# Comparing antibody variants against peptidase C39

The target is a bacterial peptidase C39.

Target sequence: MKQTCLLAILLCLGWTGHPEAEVIEEVPFFEQQRHQCGAAALATVLAYYDRLVPPDQISQEIYNETLRGALLPDLENYAARLGFKTESGQGTLARLKESVLARKPVIVLIDNGVWLASRPHYIVVFGFNEEGFIAHDGNRPAVLIGYEAFQKRWQKMGAPYLLVYP

Starting antibody Fv, numbered sequentially along each chain: VH: EVQLVQSGAEVKKPGESLKISCKGSGYIGDLRWVGWVRQMPGKGLEWMGMINLRDSDTRYSPSFQGQVTISADKSITTAYLQWSSLKASDTAMYYCARLLKIDGFLILIPWGQGTLVTVSS VL: DIVMTQTPLSSPVTLGQPASISCRSSQSLEFSPNNTQLSWLQQRPGQPPRLLIYKVSDRVSGVPDRFSGSGAGTDFTLKISRVEAEDVGVYYCMQSYTDNYTFGGGTKVEIK

The predicted pose of the binder on its target:
Amino acid sequence: MKQTCLLAILLCLGWTGHPEAEVIEEVPFFEQQRHQCGAAALATVLAYYDRLVPPDQISQEIYNETLRGALLPDLENYAARLGFKTESGQGTLARLKESVLARKPVIVLIDNGVWLASRPHYIVVFGFNEEGFIAHDGNRPAVLIGYEAFQKRWQKMGAPYLLVYP
Amino acid sequence: EVQLVQSGAEVKKPGESLKISCKGSGYIGDLRWVGWVRQMPGKGLEWMGMINLRDSDTRYSPSFQGQVTISADKSITTAYLQWSSLKASDTAMYYCARLLKIDGFLILIPWGQGTLVTVSS
Amino acid sequence: DIVMTQTPLSSPVTLGQPASISCRSSQSLEFSPNNTQLSWLQQRPGQPPRLLIYKVSDRVSGVPDRFSGSGAGTDFTLKISRVEAEDVGVYYCMQSYTDNYTFGGGTKVEIK
């Protein structure tokens, strides 16, 4: 039974040329100004859903001068005030893959610090392959971040994610 | 490539209802947003609003909110612009356009040929 | 609403000579670095509008290179380096900085 199902699936689907990556199409890339990575990440996801909100407008409402950035709950609440559904919490690699397969880009907070300094940084995950996640990261579009490096940097922040969708 | 074909010209009296259409033809695989633009005789262009043909998400310009109804029938890839009670001031050319996503923004390409609506009292 | 102001209202030109059209927005159209949401449309007599240029200076495929866009912030220019008979029409600037799009009042280019 198991062997027959595997053989039938492989033969029927022609998986000898399996797709290299799962990528959400048309996730925009916006260059980030300093201290606006959270607002830019949210603006990216909103623009993916064809809602145009400039990062400066988002920052005016939620930028925290002391933290020199935006808190994830404030990003979530901003999106909710615009009428979007939101989901946040402590995530897993599987949850991120599920979201990408559902065509929902995911905002995550990872550590960009060195050694003893923690440097929280928002990125937009919108793809994955056998090696890692594909994300817009600061001023670098569509970078591949290997699973081991991603997991280490993400877990250091508590593996937070924010999902925003209509 | 996608083409937008609009319904024919209309001559109406004040108080009558009207529904005009914008149908996608050719390759329509990426046709999602259709917008409506009014051009009054001898005047410029005015944004009216848009609709997503996939989920019927509808967004109106503040100037047109409550003045018209934008709707769609995704089974025939058609968007509609509708008035419940026409006024003489609704006399205009009405264009539809596809909103193509470029760098996260929706730009208007291509345009339909236009539908002339004449409302005479 | 973002107000778009065009000058001149009319630009009569001799065939083969340049034309220059100005557009000013009531606020900056820079959505993010290197991403300024200003477009130019052309409407020939009796025809629907046609997109020429987006993001200030990016020509749509098939638009002749005699059309060029420039500008930043709130001030933008469309240039036609050598006006041809087919360039007669009305030109509009348009902002897509928000999803409540607005247009300039138009500039009529005509042959004198």

Every structure and binding outcome here is a computed prediction, not an experimental measurement.

## 1. What does heavy Gly104Lys do?

Heavy Gly104Lys is strongly disfavored by the calculation. The glycine, in CDR-H3, only grazes target Pro28, Ala47 and Leu52, and with lysine the antibody cannot be placed reliably. There may be no room for a long, charged side chain, or the loop may need glycine's flexibility. The starting design remains the template, the best design so far, on which each candidate is built and against which it is compared.

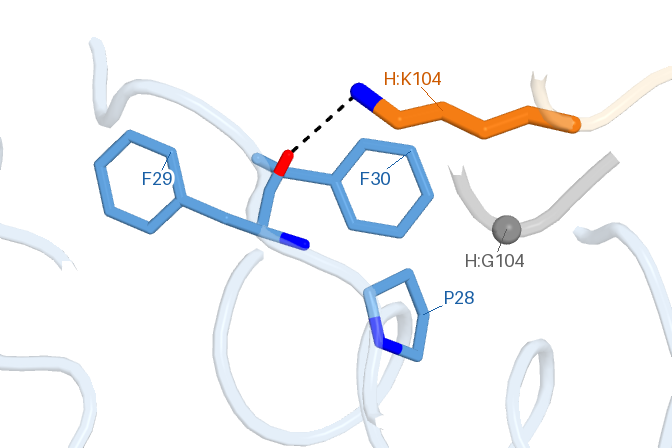
Heavy Gly104Lys, with the old residue in gray, the new side chain in orange, and target Pro28, Phe29 and Phe30 in blue. Here and below, any dashes link polar atoms that lie close in one sampled model; the description keeps to bonds found in a majority of the models.

## 2. How does light Pro33Ile fare?

With light Pro33Ile the modelled interface improves, and this candidate becomes the template. The CDR-L1 proline rests against target Glu31 and Gln33. Isoleucine keeps those contacts, reaches target Gln32 and forms a backbone-to-backbone hydrogen bond with target Glu31. Nearby, light Ser32 settles against target Phe30, while light Asn34 loses its hydrogen bond to target Glu31. Unlike proline, isoleucine has a backbone NH and no constraining ring, which may let the loops fit together better.

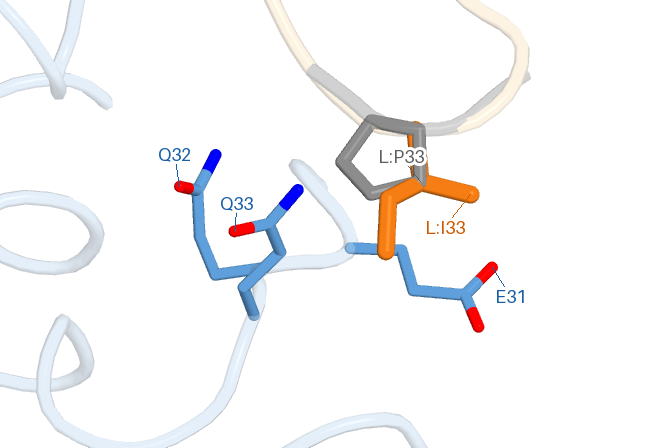
Light Pro33Ile beside target Glu31, Gln32 and Gln33.

## 3. What follows from light Asp99Glu?

The light Asp99Glu candidate is predicted to bind more tightly and takes over as the template. Either acid at this CDR-L3 position forms a salt bridge with target Arg51. Glutamate, longer by a methylene group, also lies against target Leu52 and hydrogen-bonds to its backbone. That reach seems to outweigh the contacts lost between heavy Lys101 and target Glu26, and between heavy Leu106 and target Asp50.

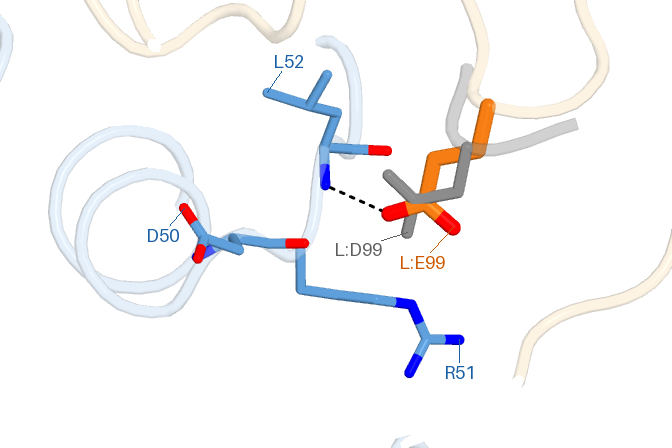
Light Asp99Glu with target Asp50, Arg51 and Leu52.

## 4. What happens with heavy Phe105Arg + light Ile33Asn?

The modelled interface deteriorates sharply with heavy Phe105Arg + light Ile33Asn, so neither is kept. In the template, heavy Phe105 of CDR-H3 sits against target Phe30 and Leu52, while light Ile33 meets target Glu31 and Gln33. The candidate has no dependable binding geometry. A charge facing hydrophobic side chains is a plausible cause, but the asparagine could also contribute.

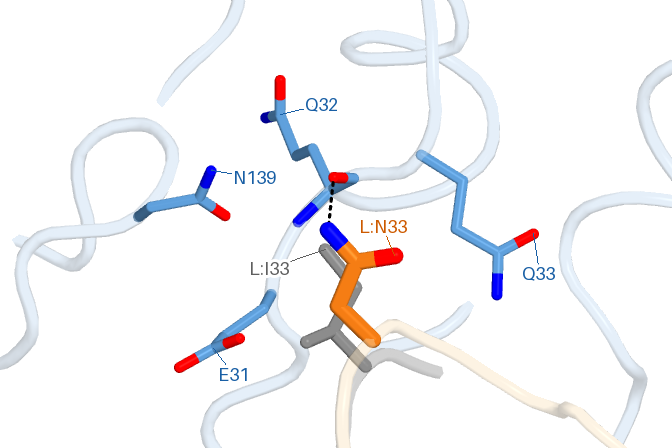
Light Ile33Asn with target Glu31, Gln32, Gln33 and Asn139.

## 5. What is the effect of light Phe31Met + Ser32Tyr?

Light Phe31Met + Ser32Tyr is heavily disfavored by the calculation, and the template stands. In CDR-L1, light Phe31 nestles among target Phe30, Val53, Pro54 and Pro55, with light Ser32 also touching target Phe30. After the substitutions, the antibody's placement is uncertain. Flexible methionine may be a poor stand-in for the flat ring, and tyrosine may crowd the space that serine fits.

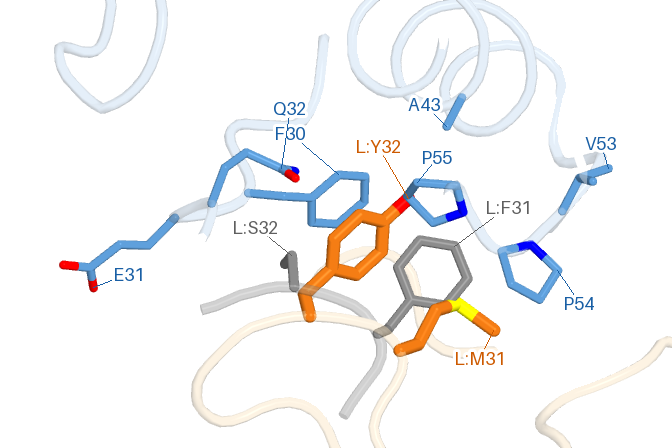
Light Phe31Met + Ser32Tyr amid target residues including Phe30, Val53, Pro54 and Pro55.

## 6. How does heavy Arg32Lys + Asp55Asn compare?

The modelled interaction gets stronger with heavy Arg32Lys + Asp55Asn, and both enter the template. Heavy Arg32, in CDR-H1, pairs with target Glu26 in the starting design but has no stable partner by this stage. Lysine forms a salt bridge with target Asp50, and heavy Arg59 gains contact with target Arg51. Heavy position 55, in CDR-H2, makes no lasting contact with either side chain. The salt bridge is a tempting explanation, though removing a negative charge could help too.

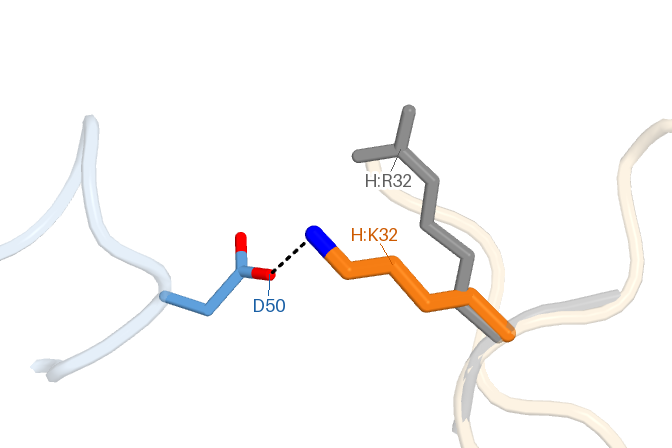
Heavy Arg32Lys near target Asp50, with the old binder laid onto the new pose.

## 7. What comes of heavy Phe105Leu + light Ile33Pro?

The candidate with heavy Phe105Leu + light Ile33Pro is predicted to bind more weakly and is set aside. Leucine still touches target Phe30 and Leu52, and proline covers target Glu31 and Gln33, as isoleucine does, plus Gln32. Light Asn34 regains its hydrogen bond to target Glu31, and heavy Leu106 reaches target Leu52. However, light Phe31 parts from target Leu52, and light Thr98 from target Pro54. Restoring proline undoes a favored substitution and may explain the decline, so leucine's own effect is unclear.

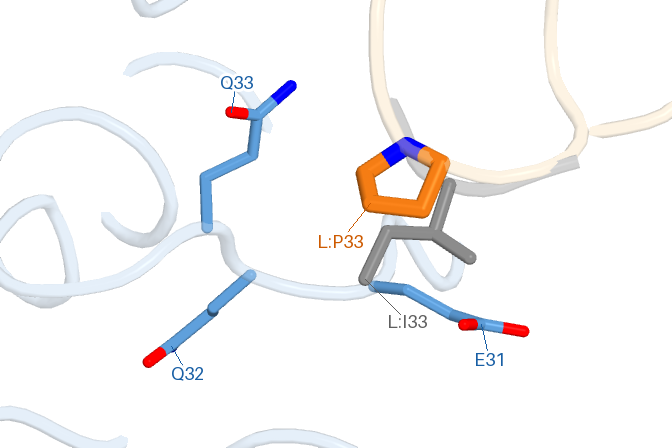
Light Ile33Pro alongside target Glu31, Gln32 and Gln33.

## 8. What does heavy Arg59Leu do?

With heavy Arg59Leu the modelled interaction gets weaker, so arginine stays. This CDR-H2 arginine lies against target Arg51, despite their like charges, and hydrogen-bonds to the backbone of target Asp50. Leucine keeps the packing and removes the repulsion but cannot make that bond. Heavy Trp33 also loses its hydrogen bond to target Asp50, and heavy Phe105 comes away from target Phe30 and Leu52. The arginine's bond may help hold the wider interface in register.

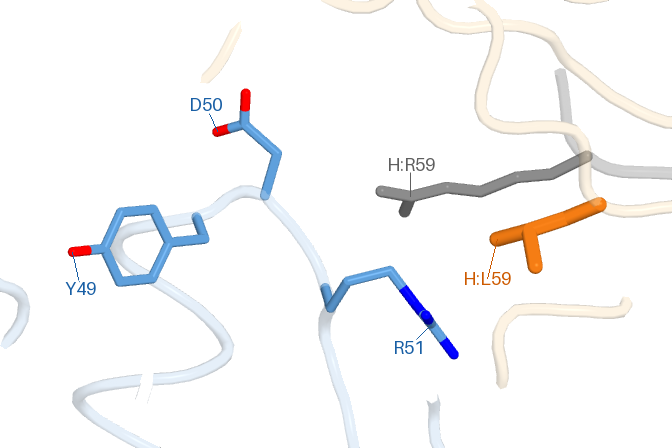
Heavy Arg59Leu with target Tyr49, Asp50 and Arg51.

## 9. How does heavy Leu106Phe + light Gln37Leu fare?

Heavy Leu106Phe + light Gln37Leu is favored by the calculation, and the pair joins the template. In CDR-H3, leucine only skims target Asp50, whereas phenylalanine lies against it. Light position 37, in CDR-L1, has no persistent target contact before or after. Light Thr98 and Glu99 lose their packing against target Pro54 and Leu52, respectively. The broader ring may fill a gap, although an indirect benefit from light Leu37 is also possible.

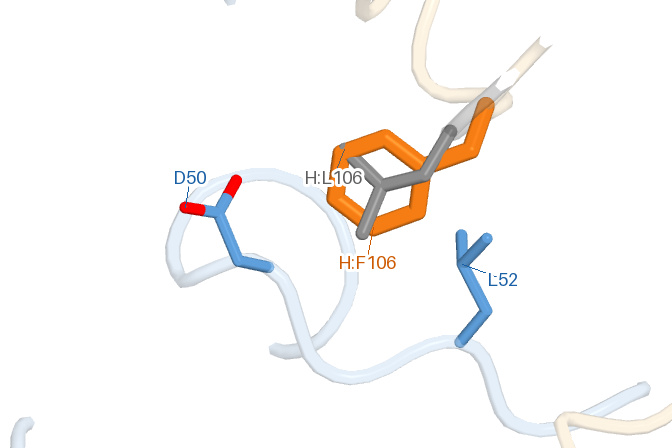
Heavy Leu106Phe beside target Asp50 and Leu52.

## 10. What happens with heavy Trp33Lys + Lys101Leu?

Heavy Trp33Lys + Lys101Leu makes the modelled interaction much weaker, and the template is unchanged. Heavy Trp33, in CDR-H1, both leans on and hydrogen-bonds to target Asp50, whereas lysine there bonds only to its backbone. Heavy Lys101, in CDR-H3, forms a salt bridge with the same aspartate and hydrogen-bonds to the helical backbone at target Ala47 and Tyr48. Leucine scarcely reaches the aspartate.

The antibody also shifts. Light Glu99 gains packing against target Arg51 but loses its bond to target Leu52, while heavy Lys32 and Arg59 lose their links to target Asp50. Together, the substitutions appear to unravel a polar network.

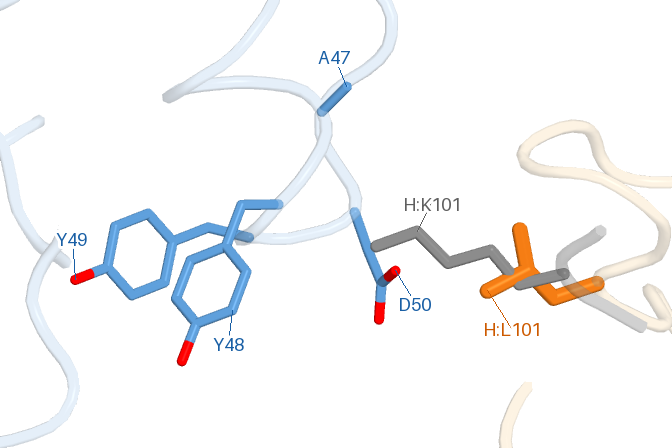
Heavy Lys101Leu with target Ala47, Tyr48, Tyr49 and Asp50.

## 11. What follows from light Phe31Lys + Ser32Lys?

With light Phe31Lys + Ser32Lys, the antibody is predicted to bind far more weakly, and the pair is dropped. The template's packing against target Phe30, Val53, Pro54 and Pro55 gives way to a complex too uncertain to interpret. Burying charges on this nonpolar patch is probably costly. As in candidate 5, both positions change together, so their effects cannot be separated.

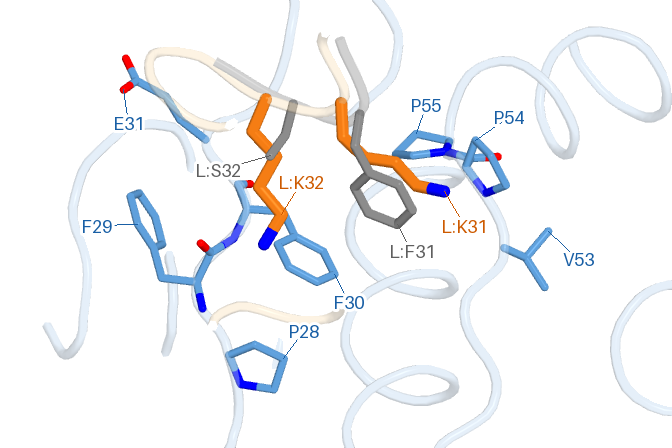
Light Phe31Lys + Ser32Lys laid onto the earlier design's pose, near target Phe30, Val53, Pro54 and Pro55.

## 12. What is the effect of light Asn34Gly?

Light Asn34Gly leaves predicted binding about the same, and the template keeps asparagine. This CDR-L1 residue hydrogen-bonds to target Glu31 in the starting design, but it has no regular partner in the template, and glycine finds none either. There is apparently little to lose by removing the side chain.

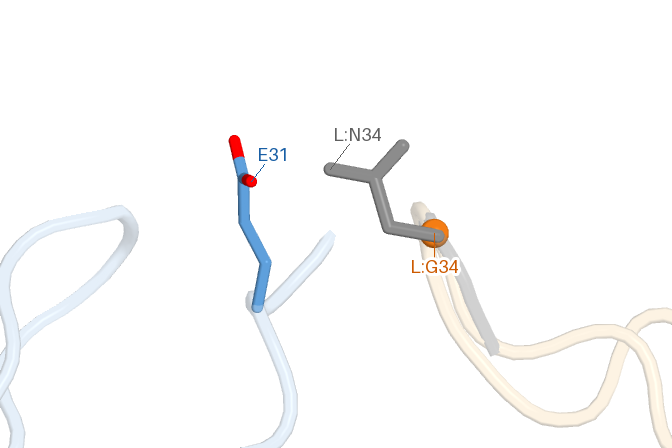
Light Asn34Gly with target Glu31.

## 13. How does heavy Lys101Trp + light Tyr97Ile compare?

The modelled interface deteriorates greatly with heavy Lys101Trp + light Tyr97Ile, and neither is carried forward. Tryptophan rests on target Pro28 and Ala47 but gives up lysine's salt bridge to target Asp50 and its backbone hydrogen bonds to target Ala47 and Tyr48. In CDR-L3, isoleucine touches target Pro54, as tyrosine does. Light Ser32 also leaves target Phe30, and light Glu99 loses its bond to target Leu52. Loss of the lysine, shared with candidate 10, is the likeliest cause, though neither candidate isolates it.

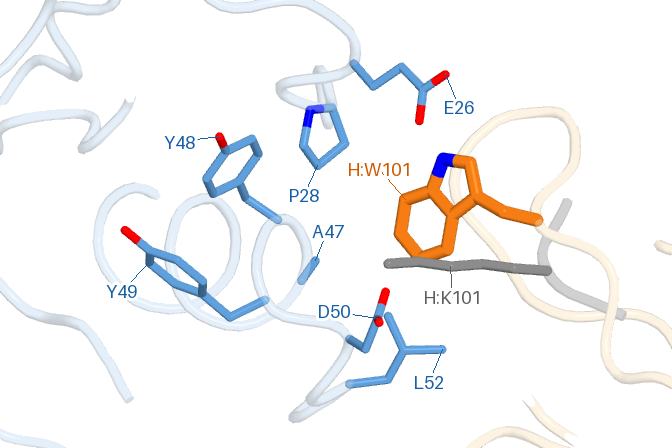
Heavy Lys101Trp amid target residues including Pro28, Ala47, Tyr48 and Asp50.

## 14. What comes of heavy Asp103Asn?

The calculation is essentially indifferent to heavy Asp103Asn, so the template stays as it is. Both residues at this CDR-H3 position merely brush target Pro28 and Phe30. They are similar in shape, and with no salt bridge to the target at stake, the charge seems to matter little.

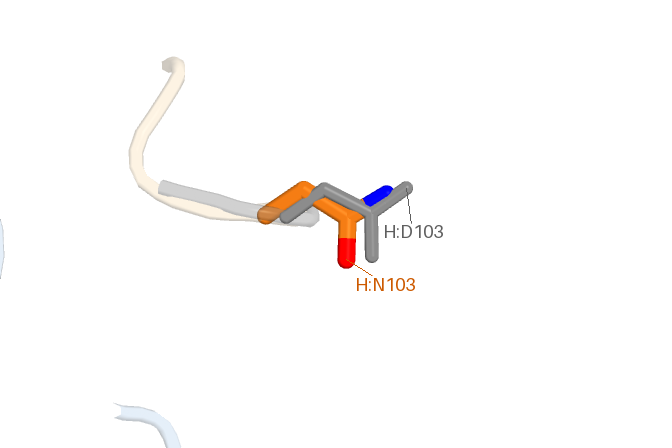
Heavy Asp103Asn, with no target residue close enough to be drawn.

## 15. What does light Ile33Lys + Glu99Tyr do?

Light Ile33Lys + Glu99Tyr is strongly disfavored by the calculation and is not adopted. Lysine keeps isoleucine's contact with target Glu31 and adds a salt bridge to it. Tyrosine, however, hardly meets target Arg51, forfeiting glutamate's salt bridge there and its hydrogen bond to the backbone of target Leu52. Heavy Arg59 loses its packing against target Arg51 as well. These losses plausibly outweigh any benefit from the new charge pair.

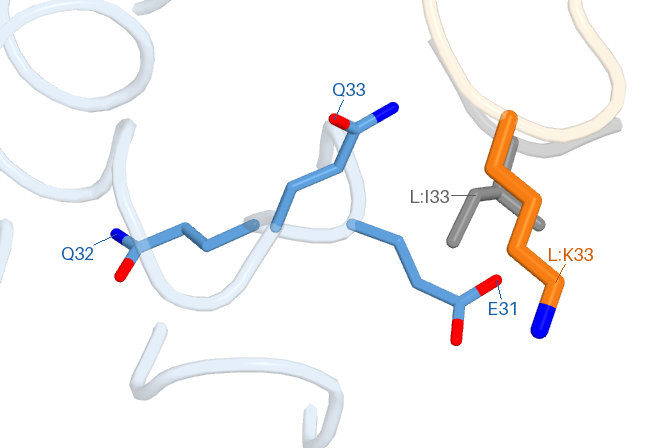
Light Ile33Lys beside target Glu31, Gln32 and Gln33.

## 16. How does heavy Phe106Ile fare?

The modelled interaction gets far weaker with heavy Phe106Ile, so phenylalanine stays. The ring lies against target Asp50, while isoleucine makes only glancing contact with target Leu52. Hydrophobicity alone seems insufficient, since the smaller leucine and isoleucine both engage the aspartate less consistently. This supports a role for the ring in candidate 9.

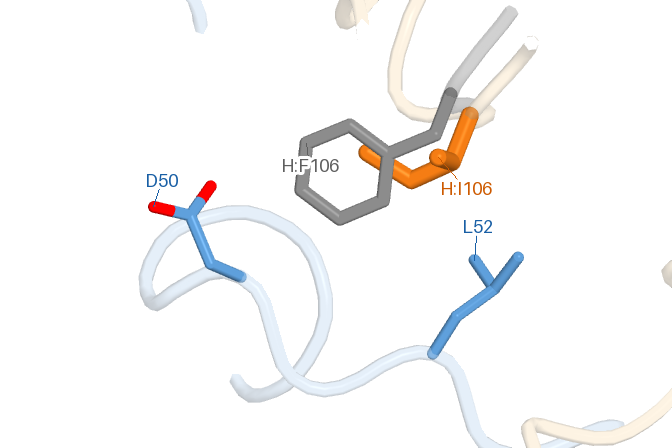
Heavy Phe106Ile with target Asp50 and Leu52.

## What does this target want from a binder?

The best design of the series is candidate 9, which is predicted to bind far more tightly than the start and has a confidently modelled interface. It carries heavy Arg32Lys + Asp55Asn + Leu106Phe and light Pro33Ile + Gln37Leu + Asp99Glu.

Final sequence: VH: EVQLVQSGAEVKKPGESLKISCKGSGYIGDLKWVGWVRQMPGKGLEWMGMINLRNSDTRYSPSFQGQVTISADKSITTAYLQWSSLKASDTAMYYCARLLKIDGFFILIPWGQGTLVTVSS VL: DIVMTQTPLSSPVTLGQPASISCRSSQSLEFSINNTLLSWLQQRPGQPPRLLIYKVSDRVSGVPDRFSGSGAGTDFTLKISRVEAEDVGVYYCMQSYTENYTFGGGTKVEIK

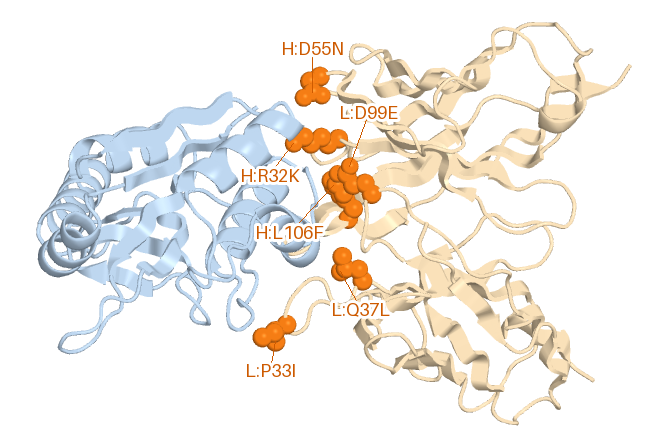
The whole final complex, with the target in pale blue, the binder in pale orange and the side chains that differ from the start as orange spheres.

The predictions favor surrounding target Asp50 with positive charges, hydrogen-bond donors and aromatic rings. Heavy Lys32 and Lys101 supply salt bridges, with the latter also bonding to the adjoining target helix. Heavy Arg59 holds the aspartate's backbone, while heavy Trp33 and Phe106 lie against the residue. Next door, target Arg51 and Leu52 are best served by an acid with glutamate's reach at light position 99.

On the nonpolar surface formed by target Phe30 and Leu52 through Pro55, the predictions favor keeping the rings of heavy Phe105, light Phe31 and light Tyr97, along with the small light Ser32. Isoleucine is preferred to proline at light position 33, opposite target Glu31.

Single substitutions argue against lysine at heavy 104, leucine at heavy 59 and isoleucine at heavy 106, whereas light 34 and heavy 103 tolerate the changes tried. Paired substitutions, which say less about any one residue, suggest avoiding charges on the nonpolar surface and the loss of the charged partners of target Asp50 and Arg51.